The starting design was an antibody Fv that sat against an RNA-binding S4 protein from Alphaproteobacteria, mainly covering a short helix and the strand and loop after it. All structures and effects described here came from computational prediction, and none was measured.

Target sequence: MSAESLRIDKWLWFSRFSKTRTAAQELCEAGHVSVNGEKVLKVSREIRIGDELDILRGSVRFHVRVTGLSDKRLGAPAARELYEHLTAPENLKPPRERAFELRPSGSGRPTKKDRRALNRLKGKF

Starting design: VH: EVTLKESGPALVKPTQTLTLTCTFSGFSLALPVVRLGWIRQPPGKALEWLANIFWNGLKRYNPSLKNRLTISKDTSKNQVVLTMTNMDPVDTATYYCARQQFSSFGVWGQGTMVTVSS VL: DIQMTQSPSSLSASVGDRVTITCLASEDISTYLAWYQQKPGKAPKLLIYAASVQQSGVPSRFSGSGSGTDYTLTISSLQPEDFATYYCQQSLITPWTFGGGTKVEIK

Backbone model:
């Protein structure tokens, strides 16, 4: 029961952390995916239920635990069964001059538009 | 058909430890991805999540009840057990077990009322 | 922790009315939102998960919508059996938190 595993690139694609398998491979090759604190360098790295993943997609950091494996890409609600969030997704603050929308000093509240952009990064397809 | 039933004492004195058992049928905790949780509801008040347990023994607890809760499973008996230490009258509530689905609670037991009073 | 604020806390409506209940999350919950119905003396029943997906066996008059922090449960034509209290619940991160409830009374 505990021995079942799946390649990280397939899992990222099936769970909708990426739009395609190629995009999942690019995330791994860019050093944006860690398994149990260890950066993934091979897209063929296998994962198991219970593994903790750190995923940086765009500017959003996800910290999740694998709770399921799949043999196919799932629809969005079903894909949520494959993992649980260990922390809320975090939009990493861009450098001031590269922010999506510049804000005056002291006004740091995100706009409704910023929240919608974060939602799209988290797994929109 | 999936069913869940809570059992345990109806009355507990302050400072005592509460032990609740959820007995279920129609599925097995030995199967992958199966999750059970405990939720309580004080009379006339909102629901509060307490804990859950996975088929692989992974556990999560509501941090507001830190150090008071322990959840365990007995797969051979189709049971999940919750213990809660140092009971107080504010803990008077109906206690539910539920099967978790899509990070939500899709199947609930009927609940068991626990009164904490001296 | 993510706080869930429901409104209204109660309402009265007639059979056939369109009823709308809202739920506001204290931070973006990305459609990780469920709705439950609870009748007096009974356990909650899941109606909607993932903000908008109907649970099996739930009448089509119940629908959910929303994104980000703002979510809505709609009952398109209220029926006598819809007298109950309704709760939202964020399902993004532990502790999974519930709204305070909306009691729907049939006139």
């Amino acid at each position: 029961m505990s021995a079942e595993s799946l390649r990280i690139d397939k899992w990222l694609w099936f769970s909708r952390f990426s739009k395609t398998r190629t995009a999942a491979q690019e995330l791994c090759e860019a050093g944006h995916v860690s398994v149990n604190g260890e950066k993934v360098l091979k897209v063929s790295r296998e994962i198991r239920i219970g593994d903790e993943l750190d995923i940086l997609r765009g500017s959003v950091r996800f910290h999740v635990r694998v709770t399921g494996l799949s043999d196919k890409r799932l629809g969005a609600p079903a894909a949520r069964e494959l993992y649980e969030h260990l922390t809320a997704p975090e939009n990493l603050k861009p450098p001031r001059e590269r922010a999506f929308e510049l804000r005056p000093s002291g006004s740091g509240r995100p706009t409704k538009k910023d929240r919608r952009a974060l939602n799209r990064l988290k797994g929109k397809f | 058909e999936v069913t869940l039933k809570e059992s345990g004492p109806a009355l507990v004195k302050p400072t005592q430890t509460l032990t609740l058992t959820c007995t279920f049928s129609g599925f097995s905790l030995a199967l992958p991805v199966v999750r059970l949780g405990w939720i309580r509801q004080p009379p006339g008040k909102a629901l509060e999540w307490l804990a859950n347990i996975f088929w692989n023994g992974l556990k999560r607890y509501n941090p507001s009840l830190k150090n008071r809760l322990t959840i365990s499973k007995d797969t051979s008996k189709n049971q999940v057990v919750l213990t809660m230490t140092n009971m107080d009258p504010v803990d008077t509530a109906t206690y539910y077990c539920a099967r978790q689905q899509f990070s939500s609670f899709g199947v609930w037991g009927q609940g068991t009322m626990v009164t904490v009073s001296s | 922790d993510i706080q869930m604020t429901q409104s209204p806390s109660s309402l009265s409506a007639s059979v056939g009315d369109r009823v709308t209940i809202t739920c506001l999350a204290s931070e973006d919950i990305s459609t990780y939102l469920a709705w439950y119905q609870q009748k007096p003396g009974k356990a909650p029943k899941l109606l909607i998960y993932a903000a908008s997906v109907q649970q099996s066996g739930v009448p089509s008059r119940f629908s959910g919508s929303g994104s980000g922090t703002d979510y809505t449960l709609t009952i398109s034509s209220l029926q006598p059996e819809d007298f109950a209290t309704y709760y939202c619940q964020q399902s993004l991160i532990t502790p999974w938190t519930f709204g305070g409830g909306t009691k729907v009374e049939i006139k």

With each chain numbered sequentially, VL Tyr32 lay against target Arg80 and His85 and hydrogen bonded to Tyr83 and His85, while VL Ser30 and Thr31 hydrogen bonded to that same arginine. VL Leu92 and Ile93 followed the target from His85 toward Pro89. VH Phe102, VL Tyr49 and VL Ala50 gathered around target Pro77. VH Arg35 and Arg60 formed salt bridges with target Glu81 and Glu84, respectively, and VH Phe54 and Trp55 rested on target Thr67 and Ile49.

The first variant changed VH alanine 30 to leucine, leucine 58 to glutamate and arginine 60 to phenylalanine. Predicted binding was much weaker. No reliable pose emerged, so only the old contacts offered clues. Phenylalanine could not replace the salt bridge from VH Arg60 to target Glu84, and the new glutamate may have put a repelling charge near that same acid.

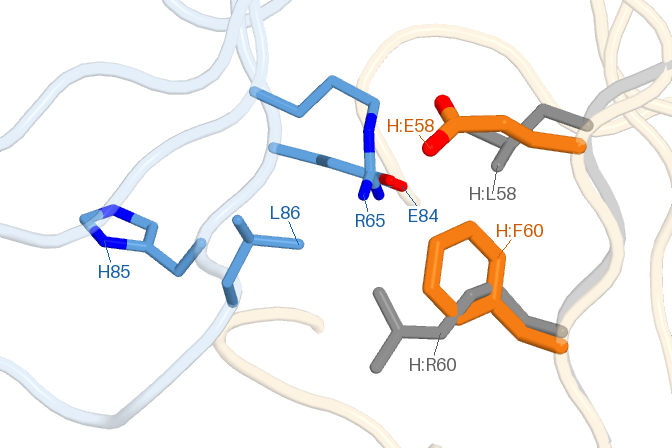
VH arginine 60 to phenylalanine and leucine 58 to glutamate, overlaid on the parent's pose near target Arg65 and Glu84, with old side chains gray, new ones orange and target residues blue. Only one of the repeated predictions is pictured each time, with dashes for its possible hydrogen bonds; a bond that most other predictions lack is treated as absent in the text.

Changing VL glutamate 27 to valine, serine 30 to glutamate and tyrosine 32 to threonine gave a large predicted loss. This variant could not be placed with confidence. Threonine lacks the reach and flat surface with which VL Tyr32 had engaged target Arg80, Tyr83 and His85, making that edit a plausible cause, although it was not tested alone.

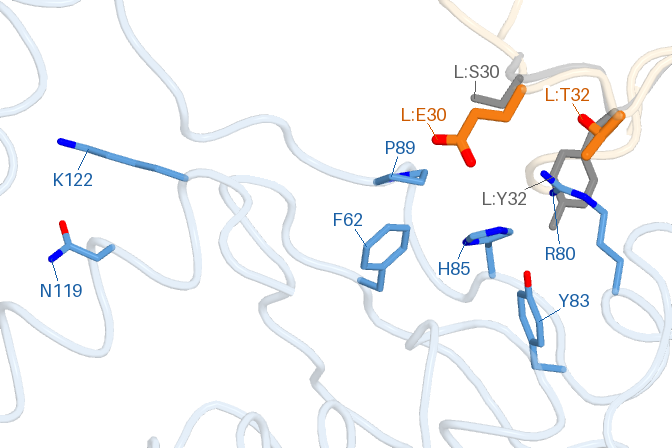
VL tyrosine 32 to threonine and serine 30 to glutamate, with target Arg80, Tyr83, His85 and Pro89.

VH arginine 60 to tryptophan, paired with VL tyrosine 32 to histidine, was predicted to be strongly deleterious. Again the pose was uncertain. Tryptophan offered no charge for target Glu84, and histidine, though aromatic, was probably too short to reproduce the tyrosine's hydrogen bonds. The starting design remained the parent.

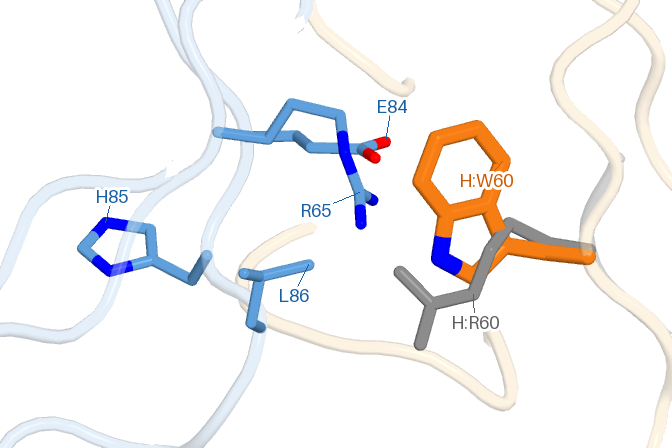
VH arginine 60 to tryptophan, overlaid on the parent's pose beside target Arg65 and Glu84.

The next variant combined VH serine 103 to asparagine with VL serine 30 to tyrosine, and predicted binding was much stronger. VL Tyr30 kept the backbone hydrogen bond to target Arg80 and added packing against Pro89. Aromatic rings sit well on proline, which could explain the gain. VH position 103 only traded a faint contact with target Glu81 for one with Arg80, while VH Arg35 gained packing on target Glu81. Both edits were carried forward in the new parent.

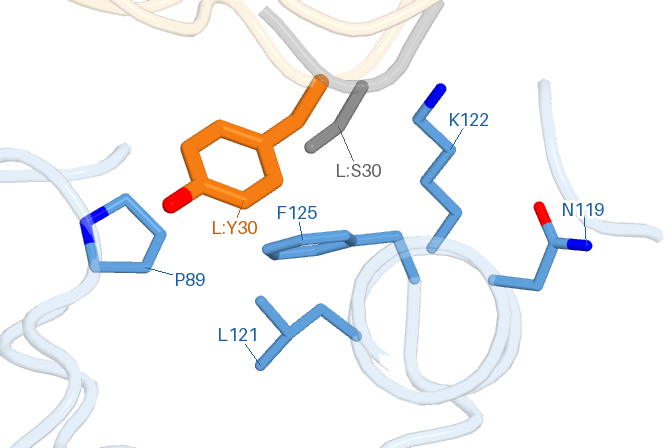
VL serine 30 to tyrosine, with target Pro89, Lys122 and Phe125.

On that parent, VH phenylalanine 54 to tryptophan, glutamine 101 to glycine and phenylalanine 102 to leucine were together expected to hurt. The tryptophan extended its position's reach from target Thr67 to Arg65 and Glu84. The leucine, however, kept only the packing on target Glu81, giving up Pro77, Ala78 and a backbone hydrogen bond to Glu81. The pose shifted, and VH Arg35 lost contacts with target Thr67 and Glu81. Extra coverage of the strands apparently did not make up for a poorer fit on the helix.

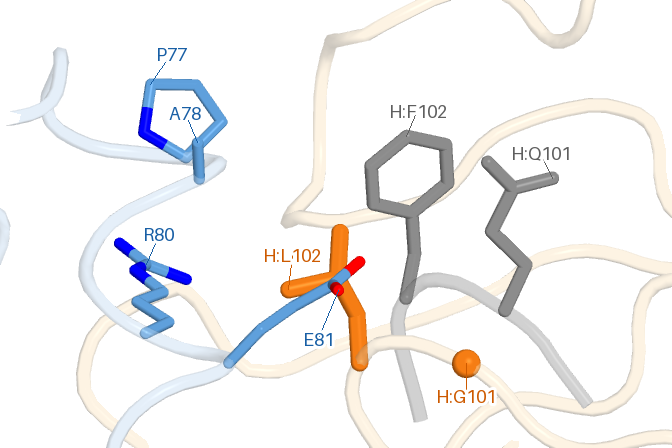
VH phenylalanine 102 to leucine and glutamine 101 to glycine, with target Pro77, Ala78, Arg80 and Glu81.

VH phenylalanine 102 to leucine was then paired with VL threonine 31 to aspartate, for a large predicted loss. The leucine lay against target Arg80 and Glu81 but left Pro77 and Ala78, and VH Arg35 lost the same contacts as before. Aspartate might have looked like a natural partner for target Arg80, yet it only grazed the residue that threonine had held through both backbone and side chain.

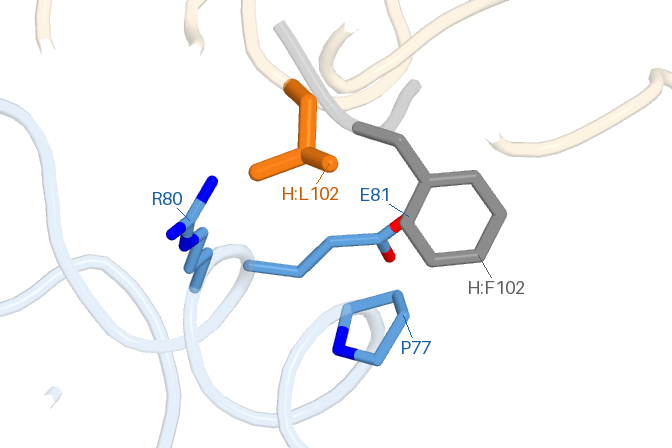
VH phenylalanine 102 to leucine, with the parent overlaid on the new pose near target Pro77, Arg80 and Glu81.

With VH tryptophan 55 to histidine, VH phenylalanine 102 to glycine and VL threonine 31 to aspartate, predicted binding was weaker. Histidine still rested on target Ile49, but glycine surrendered the helix packing, and VH Arg35 again lost contacts. This time the aspartate kept the backbone hydrogen bond to target Arg80, which may be why the setback was smaller than in the previous variant.

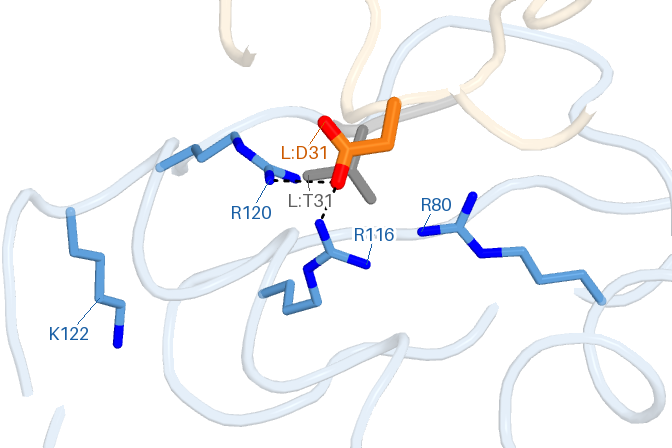
VL threonine 31 to aspartate, with target Arg80, Arg116, Arg120 and Lys122.

Changing VH valine 33 to leucine, arginine 60 to asparagine and glutamine 100 to valine was predicted to be beneficial. The leucine reached target Leu82. Asparagine replaced the salt bridge to target Glu84 with a hydrogen bond and removed a positive charge from beside target Arg65, plausibly a good trade at a patch of mixed charge. The new valine made no lasting contact. VH Arg35 shed the same contacts as in the preceding variants, suggesting that they were dispensable. This variant became the parent.

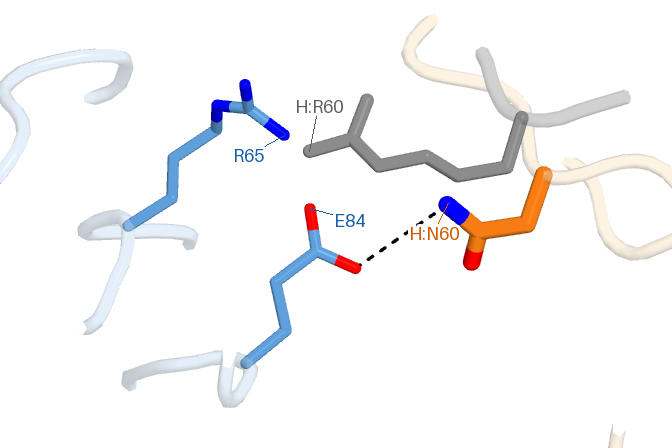
VH arginine 60 to asparagine, with target Arg65 and Glu84.

Next came VH arginine 35 to histidine, VH asparagine 60 to glycine and VL leucine 92 to asparagine, which were expected to hurt badly. No dependable pose was found. In the parent, these residues had supplied the salt bridge to target Glu81, the hydrogen bond to Glu84, and packing on His85, Ala88 and Pro89. Disrupting any of them could have contributed.

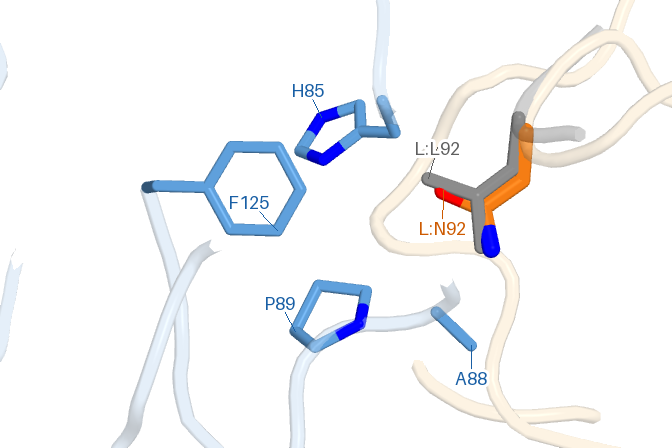
VL leucine 92 to asparagine, overlaid on the parent's pose near target His85, Ala88 and Pro89.

VL tyrosine 49 to phenylalanine and leucine 92 to threonine made predicted binding far weaker, and the pose was unresolved. Phenylalanine preserved the ring that had met target Pro77, whereas threonine offered less nonpolar surface to His85, Ala88 and Pro89. That made the leucine's removal the likelier cause, without excluding a role for the tyrosine hydroxyl.

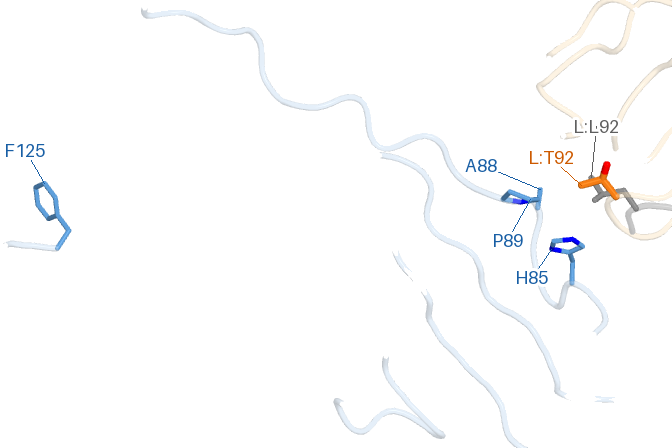
VL leucine 92 to threonine, with target His85, Ala88 and Pro89.

VH tryptophan 55 to methionine, VH asparagine 56 to serine and VL isoleucine 93 to leucine produced a predicted gain. Methionine let go of target Ile49, but the serine now lay against it, and the unchanged VH Leu58 settled onto target Ile49, Arg65 and Thr67. Smaller side chains may have let this loop seat more closely. VL Leu93 met target His85, Thr87 and Ala88 just as isoleucine had. All three edits passed into the parent.

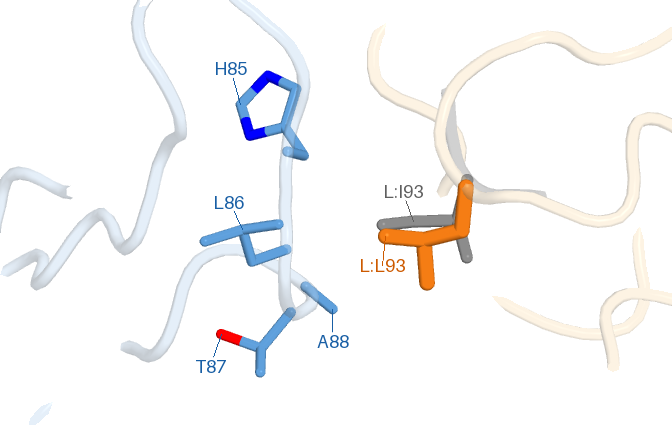
VL isoleucine 93 to leucine, with target His85, Leu86, Thr87 and Ala88.

A variant carrying VH asparagine 60 to tyrosine, VH glutamine 101 to tyrosine and VL tyrosine 32 to leucine was predicted to be highly deleterious. VH Tyr60 touched target Glu84 without the hydrogen bond, and VH Tyr101 stayed peripheral. VL Leu32 still leaned on target Arg80 but lost Tyr83 and His85. The backbones of VL Tyr30 and Thr31 also released target Arg80, suggesting that VL Tyr32 had helped position its whole loop.

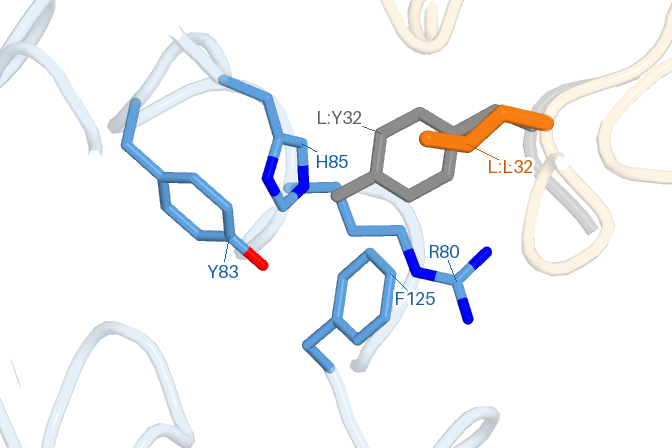
VL tyrosine 32 to leucine, with target Arg80, Tyr83 and His85.

Changing VH leucine 58 to isoleucine and VL leucine 92 to histidine brought a large predicted loss. The complex could not be modelled confidently. Isoleucine branches nearer the backbone and may have fitted poorly on target Ile49, Arg65 and Thr67, while histidine put a polar ring where leucine had met target His85 and Pro89. Their effects could not be separated.

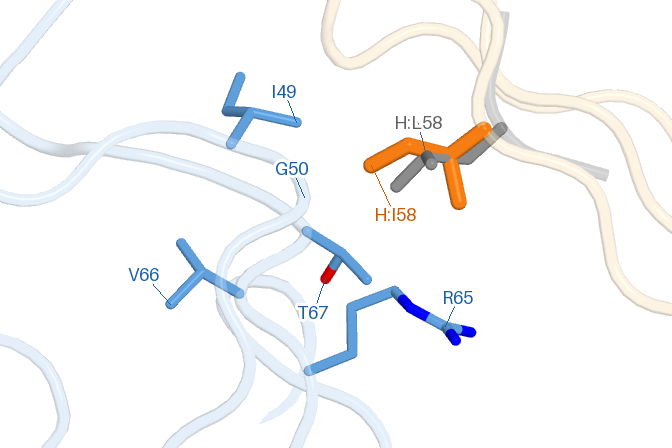
VH leucine 58 to isoleucine, with target Ile49, Arg65 and Thr67.

VH proline 32 to phenylalanine, VL aspartate 28 to tyrosine and VL tyrosine 32 to aspartate were expected to hurt severely. Neither new ring found a steady partner. VL Asp32 formed a salt bridge with target Arg80, but the tyrosine's packing and hydrogen bonds disappeared, the pose moved, and VL Tyr30 and Thr31 lost their backbone bonds to that arginine. Charge pairing seemed a poor substitute for this network.

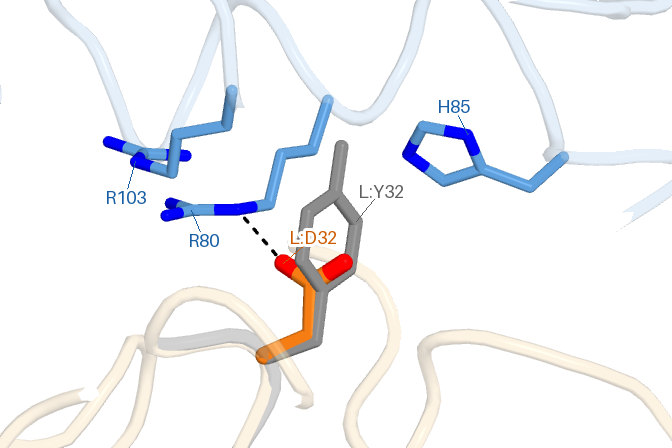
VL tyrosine 32 to aspartate, with the parent overlaid on the new pose near target Arg80, His85 and Arg103.

After VH valine 100 to tyrosine, VH glutamine 101 to asparagine and VL tyrosine 32 to glutamine, predicted binding was much weaker. The edited VH residues hardly engaged the target, and VL Gln32 merely brushed target Arg80. In the altered pose, VH Asn103, VL Tyr30 and VL Thr31 each lost a hydrogen bond to that arginine. A flexible amide apparently could not stand in for the ring.

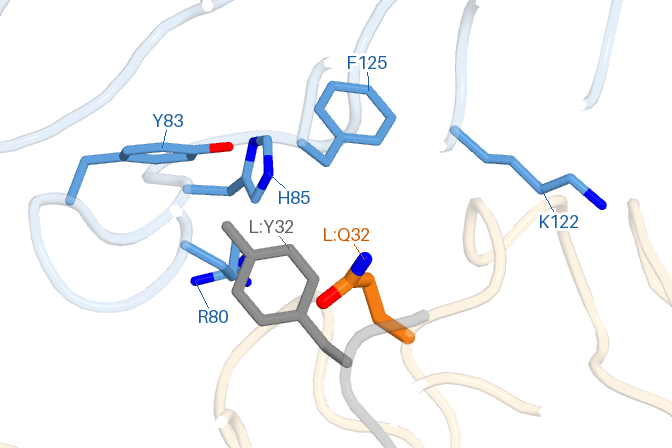
VL tyrosine 32 to glutamine, with target Arg80, Tyr83 and His85.

Combining VH proline 32 to tryptophan, VL tyrosine 32 to glutamate and VL alanine 50 to tryptophan was predicted to be strongly deleterious. VL Glu32 made a salt bridge with target Arg80, VL Trp50 covered target Pro77 and Arg80, and VH Trp32 found no stable contact. The binder shifted, however, taking VH Phe102 off target Ala78 and breaking hydrogen bonds from VH Asn103 and VL Tyr30 to target Arg80. The new contacts probably displaced more useful ones.

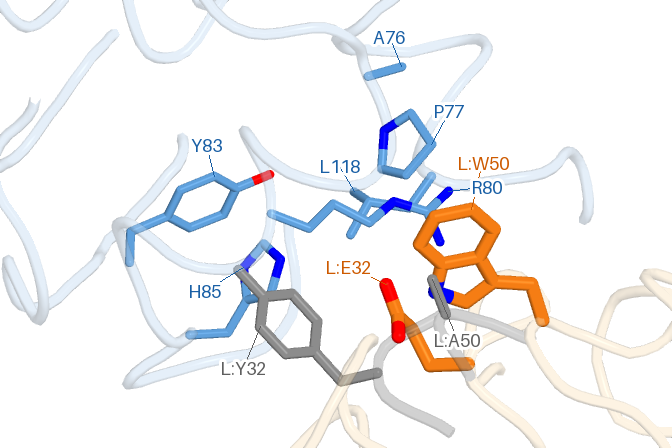
VL tyrosine 32 to glutamate and alanine 50 to tryptophan, with target Pro77, Arg80, Tyr83 and His85.

The best design overall carried VH Leu33, Met55, Ser56, Asn60, Val100 and Asn103, together with VL Tyr30 and Leu93. Its interface was modelled confidently, and its predicted binding was much stronger than that of the starting design.

Final design: VH: EVTLKESGPALVKPTQTLTLTCTFSGFSLALPLVRLGWIRQPPGKALEWLANIFMSGLKNYNPSLKNRLTISKDTSKNQVVLTMTNMDPVDTATYYCARVQFNSFGVWGQGTMVTVSS VL: DIQMTQSPSSLSASVGDRVTITCLASEDIYTYLAWYQQKPGKAPKLLIYAASVQQSGVPSRFSGSGSGTDYTLTISSLQPEDFATYYCQQSLLTPWTFGGGTKVEIK

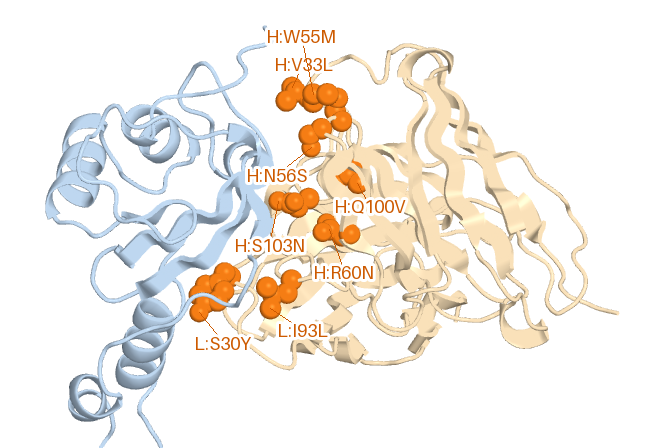
The whole final complex, with the target pale blue, the binder pale orange and side chains that differ from the start as orange spheres.

For this target, the predictions favored an interface centered on its Arg80, Tyr83 and His85. That meant tyrosine at VL 32, supplying both a ring and a hydroxyl, supported by hydrogen bonds to target Arg80 from VL Tyr30, VL Thr31 and VH Asn103. On one side, they favored aromatic packing on target Pro77 from VH Phe102 and VL Tyr49, beside a small VL Ala50. On the other, they favored leucines at VL 92 and 93 along the target's His85 to Pro89 stretch, with the ring of VL Tyr30 on that proline. The target's Ile49, Arg65 and Thr67 patch was best served by VH Phe54, a compact Ser56 and Leu58, and target Glu84 by a neutral hydrogen bond donor at VH 60.

The predictions disfavored replacing VL Tyr32, even with an acid able to pair with target Arg80. They also went against aspartate at VL 31, polar residues at VL 92, aromatics or glycine at VH 60, and removal of the ring at VH 102. Because edits always came in groups, these preferences were inferences, firmest where the same pattern recurred alongside different edits.